# A helical minibinder against a Cyberlindnera dsRNA-binding domain-like protein

Target sequence, possibly one domain of the protein: MEGGGGGEDQGPWNTTLFPDVEQLELLLEGDWCDRPASTWAIKKSGTLQAKVEAFTREHAHRRPKFVSRVEVPFNKLISFANESFGHDGWSTEVVDIKVLRAQSTGDGDCERHSLAVETTVRVTLKDGTHHSGTGLGVSENLPQKSMAFSKAKKEAITDGIKNCIRGFGELVLAHEEKLRKGYYTEGGLFD

Starting binder, 65 residues: MKYEDLVGMSPEEQAEFIIKEKKKYGKEDAIVILRYLYYHYIDNSSNEKKVYKYISALRRIVMGN

Structure prediction before any mutation:
Amino acid sequence: MEGGGGGEDQGPWNTTLFPDVEQLELLLEGDWCDRPASTWAIKKSGTLQAKVEAFTREHAHRRPKFVSRVEVPFNKLISFANESFGHDGWSTEVVDIKVLRAQSTGDGDCERHSLAVETTVRVTLKDGTHHSGTGLGVSENLPQKSMAFSKAKKEAITDGIKNCIRGFGELVLAHEEKLRKGYYTEGGLFD
Amino acid sequence: MKYEDLVGMSPEEQAEFIIKEKKKYGKEDAIVILRYLYYHYIDNSSNEKKVYKYISALRRIVMGN
Repeated sequence: MEGGGGGEDQGPWNTTLFPDVEQLELLLEGDWCDRPASTWAIKKSGTLQAKVEAFTREHAHRRPKFVSRVEVPFNKLISFANESFGHDGWSTEVVDIKVLRAQSTGDGDCERHSLAVETTVRVTLKDGTHHSGTGLGVSENLPQKSMAFSKAKKEAITDGIKNCIRGFGELVLAHEEKLRKGYYTEGGLFD
Repeated sequence: MKYEDLVGMSPEEQAEFIIKEKKKYGKEDAIVILRYLYYHYIDNSSNEKKVYKYISALRRIVMGN
């Protein structure tokens, strides 16, 4: 069925600035047969991973040489998720909470509490795609048990969300491998 | 410069920026930028084949020959 392609001339690909585009198509080996369109979850997760990678690389350039690595702050990760999935396009749920260890030392006003908490967190995208992940949180030597639990729980939930988002990265990797297998013999688009 | 600003630039400007970044910081930074553009464009386009062709052409220019 011949479709009248609608007005999707929003990007730079309709320019004649790259005269070798037709030659590139011939060099790619085999036809670009109609590939399955990337699903919503793959496109959005790919955008999220690209934002995280861009942030990490940009900040790696600026770190003093004695700083060994750059980590994405949790608030930035949430911002990237909101930008990529849409504010209403994803949700988190704490499915389970376990206290792995609880220790109290000292007596009287010197009593201190240490807890390790494990969470199970599920992140669900609006298309129904979801991943579960576990998170670990630890608090040490706090004067109140409730404070120690709250700190460890918050850390465990945060860690669980990060691990769920990492799980969506597997969809992106699988997609990029399919692109690589379909077009390149010498390497991928992002190799 | 933010990569968000890059998506609105002309193909020539994108290529120039990526070449400068590659020269200054290496191939890995060029790949990060190409990935960023790819996902931005396929997320906002109904023609994924055209996006792939564009990013492939851009990569060829940026990586040389």

The site combines target helices, including the stretch from K43 to H61, with loops around W13 and the C-terminal tail, L189 to D191. The binder meets it mainly through helices 3 and 4. All structures and binding effects here are inferred by computation, not observed. Mutations are in the binder, and each design is compared with the working design, the best so far.

## The central helices and the target's tail

With R to K at position 35 and Y to L at position 38, predicted affinity decreases sharply. In helix 3, R35 forms salt bridges with target E53 and E176, while Y38 hydrogen-bonds to target H175 and packs against the tail. The variant has no reliable placement. Lysine may lack arginine's reach, and leucine cannot supply the hydrogen bond.

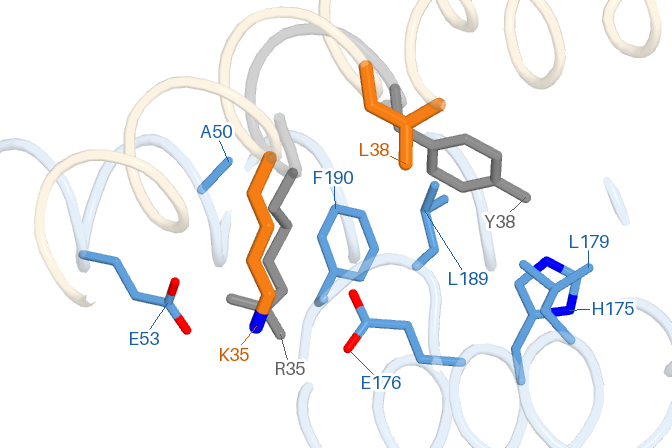
R35K and Y38L near target E53, H175 and E176, with old side chains gray, new ones orange and target residues blue. In every panel, a dashed line is a polar contact in that particular model; the discussion ignores those that don't recur across predictions.

Changing R to L at position 35, K to M at 53 and R to K at 59 is computed to be strongly unfavorable. No clear binding mode emerges. Besides removing R35's charge, this design alters helix 4, where R59 hydrogen-bonds to the backbone of target L189 and D191; K53 only grazes target V21.

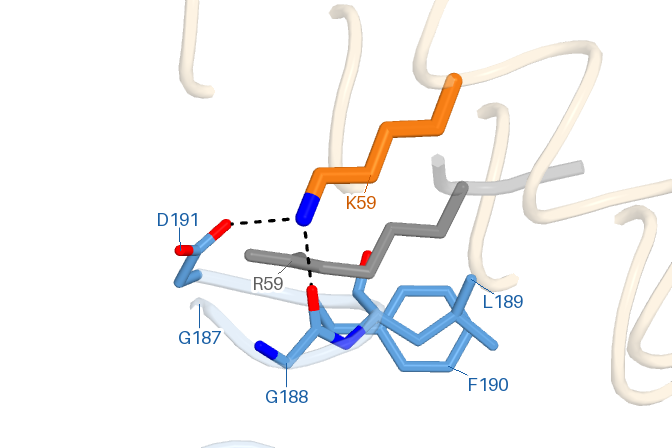
R59K beside target L189, F190 and D191.

A design with Y to F at position 3, R to F at 35 and Y to L at 52 ranks far lower. Its orientation is uncertain. Originally, Y3 in helix 1 rests on target A54, and Y52 in helix 4 lies against target L179, Y183, Y184 and L189. Reduced packing may compound the loss of R35.

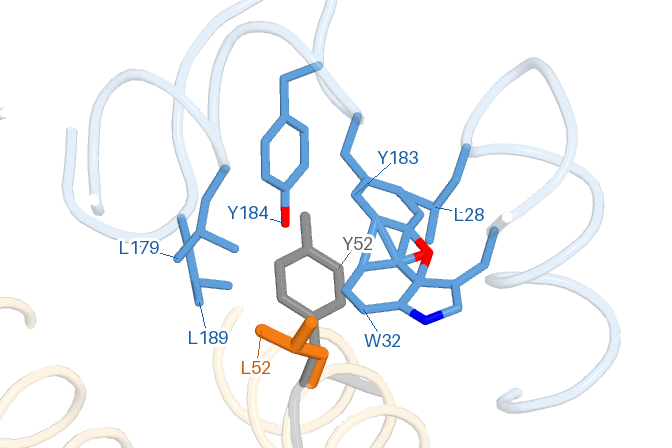
Y52L, overlaid on the earlier pose, near target L179, Y183 and L189.

Y to G at position 38 with I to Y at 61 makes binding less likely, by the model. I61 in helix 4 has no persistent contact, but glycine removes the ring lying on target L179, L189 and F190 and tends to destabilize helices. Either effect could explain why the complex is poorly defined.

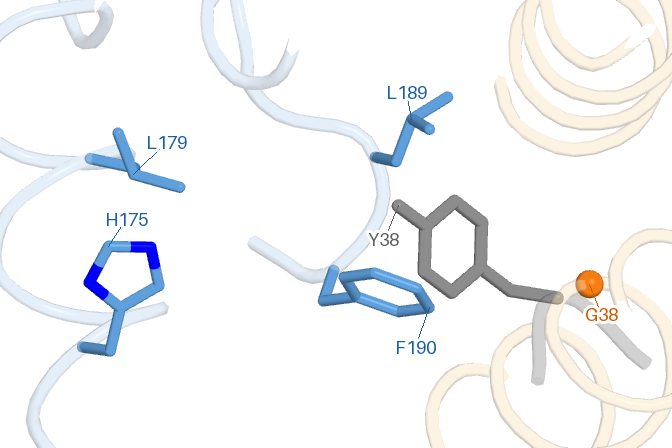
Y38G beside target H175, L179, L189 and F190.

## The charged flanks

The pair D to N at position 43 and K to G at 50 is predicted to be severely damaging. D43, ending helix 3, forms a salt bridge with target K44, and K50 in helix 4 leans on target W13. Both interactions are put at risk, and no dependable pose remains.

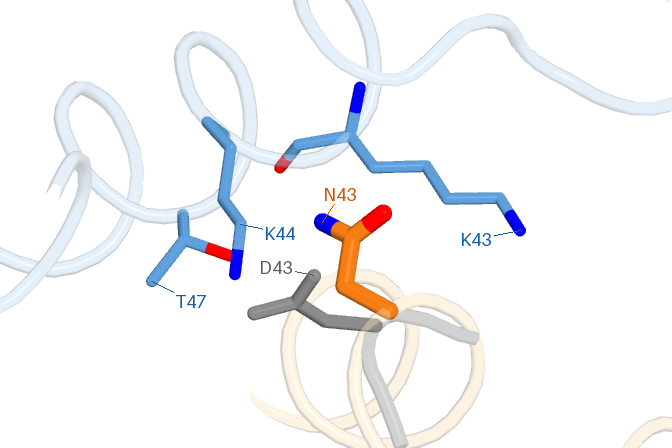
D43N, overlaid on the earlier pose, near target K43, K44 and T47.

Predicted affinity decreases steeply with D to N at position 29 and R to Y at 35. D29, early in helix 3, pairs with target R57 and hydrogen-bonds to target H61. Neutralizing both binder residues removes complementary charges, plausibly leaving the binder without a settled position.

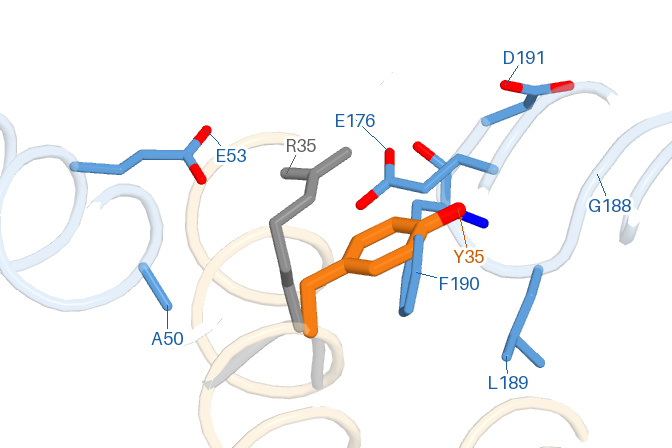
R35Y, overlaid on the earlier pose, near target E53, E176 and F190.

Combining R to Q at position 35, E to Q at 48 and Y to K at 52 also ranks much lower. The arrangement is unresolved. Glutamine cannot retain the salt bridges of R35, or that of helix 4's E48 with target K43, and lysine brings charge to a largely hydrophobic patch.

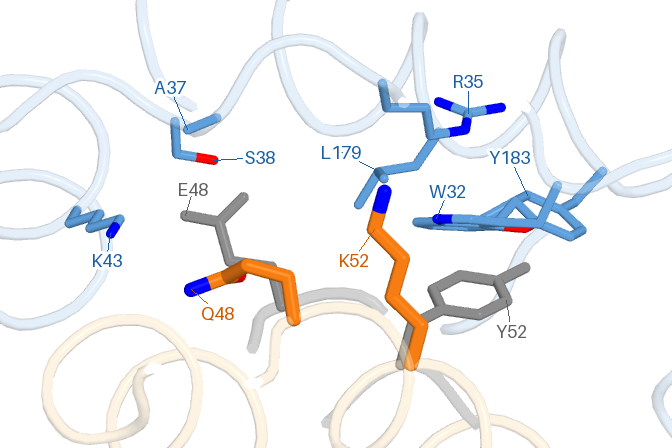
Y52K and E48Q, overlaid on the earlier pose, near target K43, L179 and Y183.

P to W at position 11 with R to L at 59 is computed to be unfavorable. P11 in helix 2 only brushes target P12 and L17, so tryptophan may crowd them, while leucine cannot reproduce R59's hydrogen bonds to the tail. The model cannot place this variant with confidence.

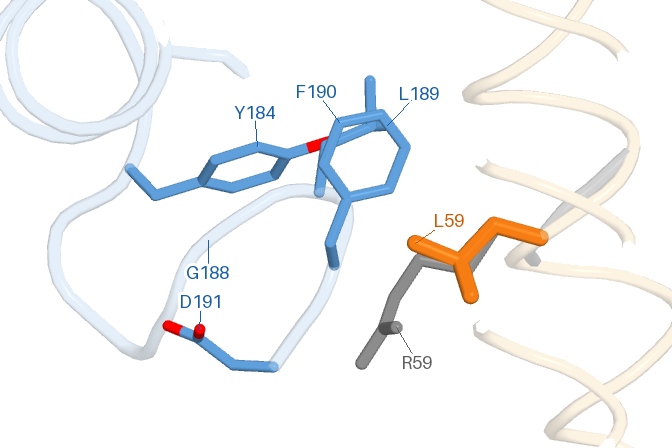
R59L, overlaid on the earlier pose, near target L189 and D191.

Together, E to A at position 12, E to M at 28 and K to N at 49 are predicted to be tolerated, without gain. These positions, in helices 2, 3 and 4, make little or no contact before or after, although the pose shifts. The starting binder remains the working design.

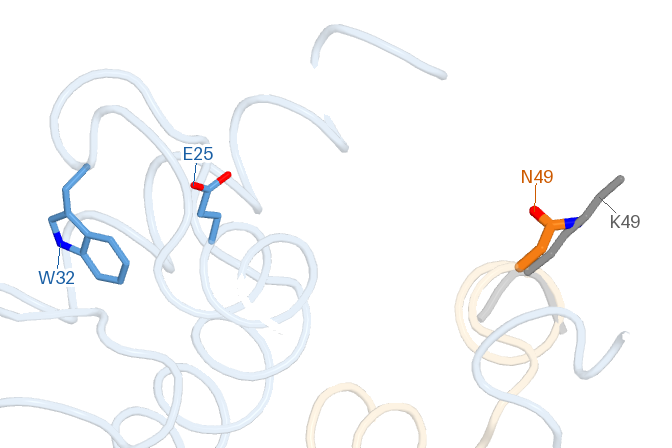
K49N near target E25 and W32.

## The turn between helices 3 and 4 and its surroundings

With D to N at position 43 and E to D at 48, predicted affinity increases. N43 trades its predecessor's salt bridge for hydrogen bonds to target K44, T47 and the backbone of K43, while D48 keeps the salt bridge to target K43. An amide, able to donate and accept, seems to suit this spot. That casts suspicion on G50 in the earlier N43 design, though D48 may also matter. Both mutations enter the working design.

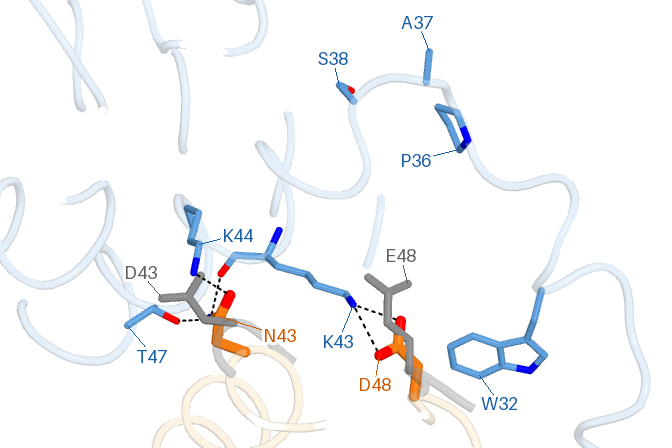
D43N and E48D near target K43, K44 and T47.

The set Y to F at position 41, I to L at 42 and S to Y at 56 is predicted to be advantageous. In helix 3, F41 still packs on target P12 and W13, and L42 on target K43. In helix 4, Y56 replaces serine's hydrogen bond to target Y184 with packing against target L24, Y184 and L189. This broader coverage is a plausible cause, but is not isolated. All three are carried forward.

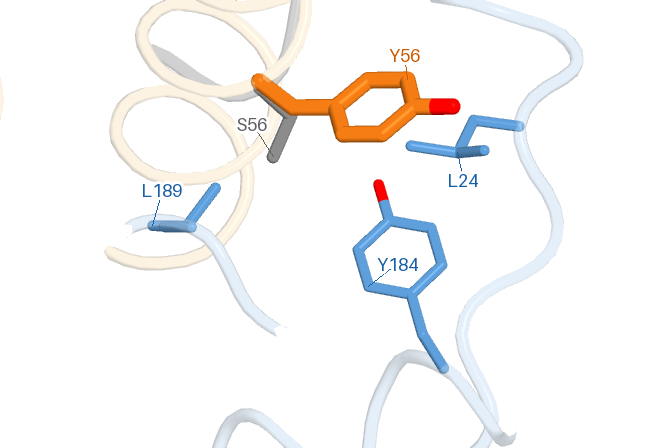
S56Y beside target L24, Y184 and L189.

D to Q at position 29 with Y to M at 52 is far less likely to bind, by the model. Q29 keeps only a hydrogen bond to target R57, losing the salt bridge and the link to target H61. M52 retains target Y183 and L189 and reaches L28, but leaves L26 and L179. Both charge pairing and aromatic packing appear to suffer.

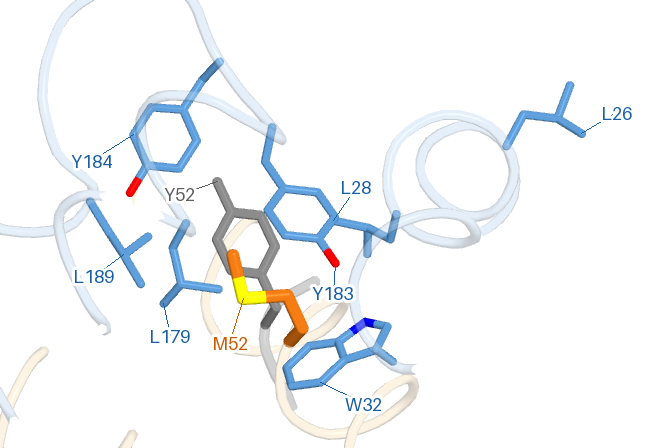
Y52M among target L26, L28, L179, Y183 and L189.

Changing I to D at position 33, L to D at 42 and L to M at 58 is computed to be highly unfavorable. No credible pose results. L42 had packed on target K43, whereas I33 in helix 3 and L58 in helix 4 scarcely engage the target. Aspartates in hydrophobic positions may disturb the binder's own fold.

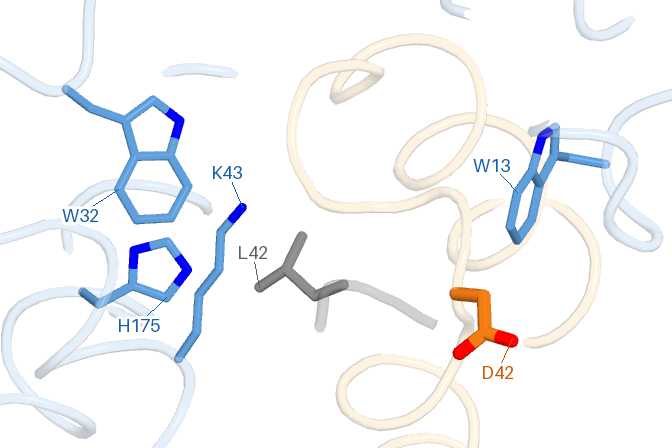
L42D, overlaid on the earlier pose, near target W13, W32 and K43.

## The binder's N-terminal region and loops

A design with E to D at position 4 and M to L at 9 ranks higher. D4 in helix 1 makes no lasting contact, and L9 in the following loop merely skims target P12, so their contacts do not explain the result. Binder M1 now settles on target A54 and F80, suggesting an indirect effect. This becomes the working design.

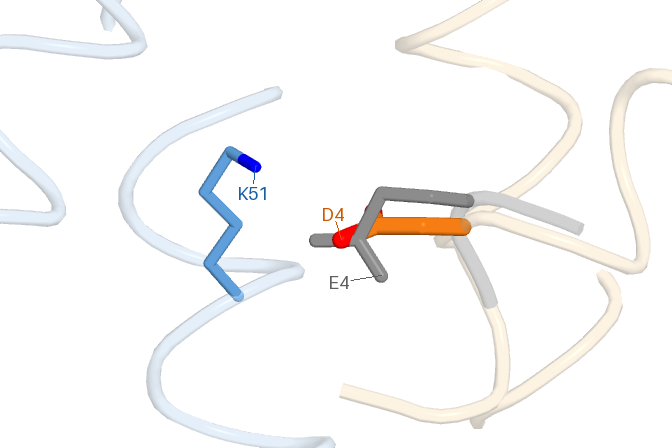
E4D near target K51.

Predicted affinity is essentially unchanged by P to A at position 11 and N to D at 47. A11 keeps target T15 but loses P12 and L17, and loop residue 47 gives up a marginal contact with target D9. New hydrogen bonds from binder E12 and D48 may offset the losses. Neither mutation is kept.

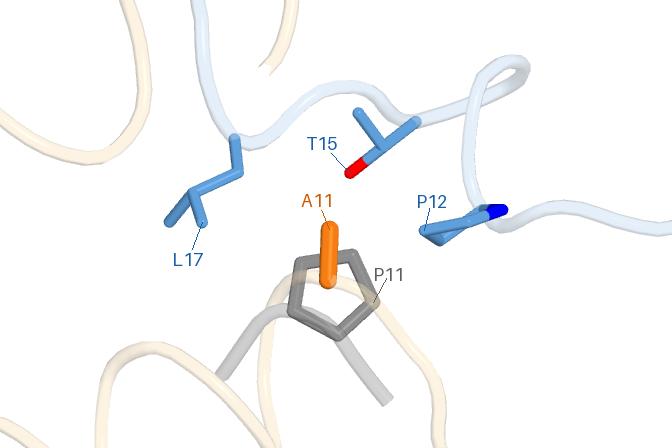
P11A beside target P12, T15 and L17.

Q to I at position 14 with K to R at 24 is predicted to be very damaging. The binder's placement becomes uncertain. Both lie in helix 2, with Q14 just reaching target P12 and K24 making no steady contact, so the interface offers no clear explanation.

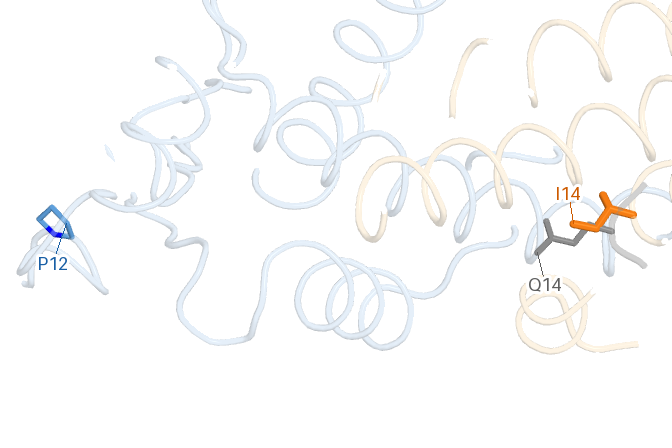
Q14I near target P12.

With M to F at position 1, D to Q at 29 and S to N at 45, predicted affinity decreases greatly. F1 leaves methionine's patch on target A54, F55 and F80. Q29 again lacks the salt bridge to target R57, and N45 loses the loop serine's hydrogen bonds to target D9 and W13. Any of these could contribute.

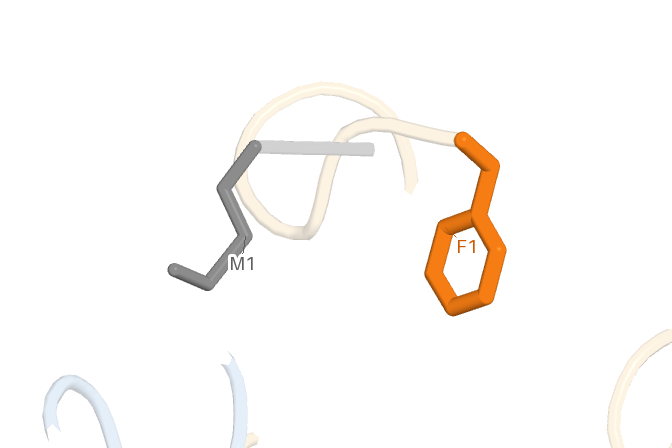
M1F, with the old binder overlaid on the new pose and no target residue close enough to draw.

## The assembled interface

The best design overall carries E4D, M9L, Y41F, I42L, D43N, E48D and S56Y. It ranks far higher than the start, with a confidently predicted interface.

Final sequence: MKYDDLVGLSPEEQAEFIIKEKKKYGKEDAIVILRYLYYHFLNNSSNDKKVYKYIYALRRIVMGN

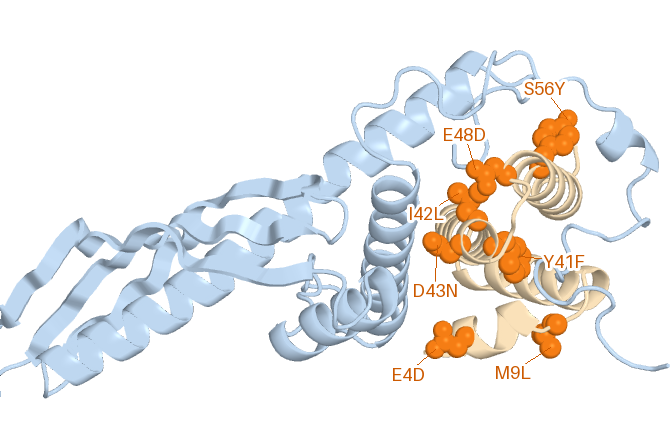
The final complex, with the target pale blue, the binder pale orange and changed side chains as orange spheres.

The predictions favor complementary charge along the target's helices: binder R35 between target E53 and E176, D29 against target R57, and an acid at 48 facing target K43. A neutral amide at 43 suits target K44 and T47, at least alongside D48.

They also favor binder tyrosines at 38, 52 and 56 around target L189, with R59 holding the tail's backbone. An aromatic ring at 41 covers target P12 and W13, an aliphatic side chain fits at 42, and M1 and S45 secure the edges.

Every design replacing binder D29, R35, Y38, Y52 or R59 ranks lower, although each carries other mutations too. By the model, it is prudent to avoid neutralizing those charges, removing those rings, placing glycine in the contact helices or putting aspartate in hydrophobic positions.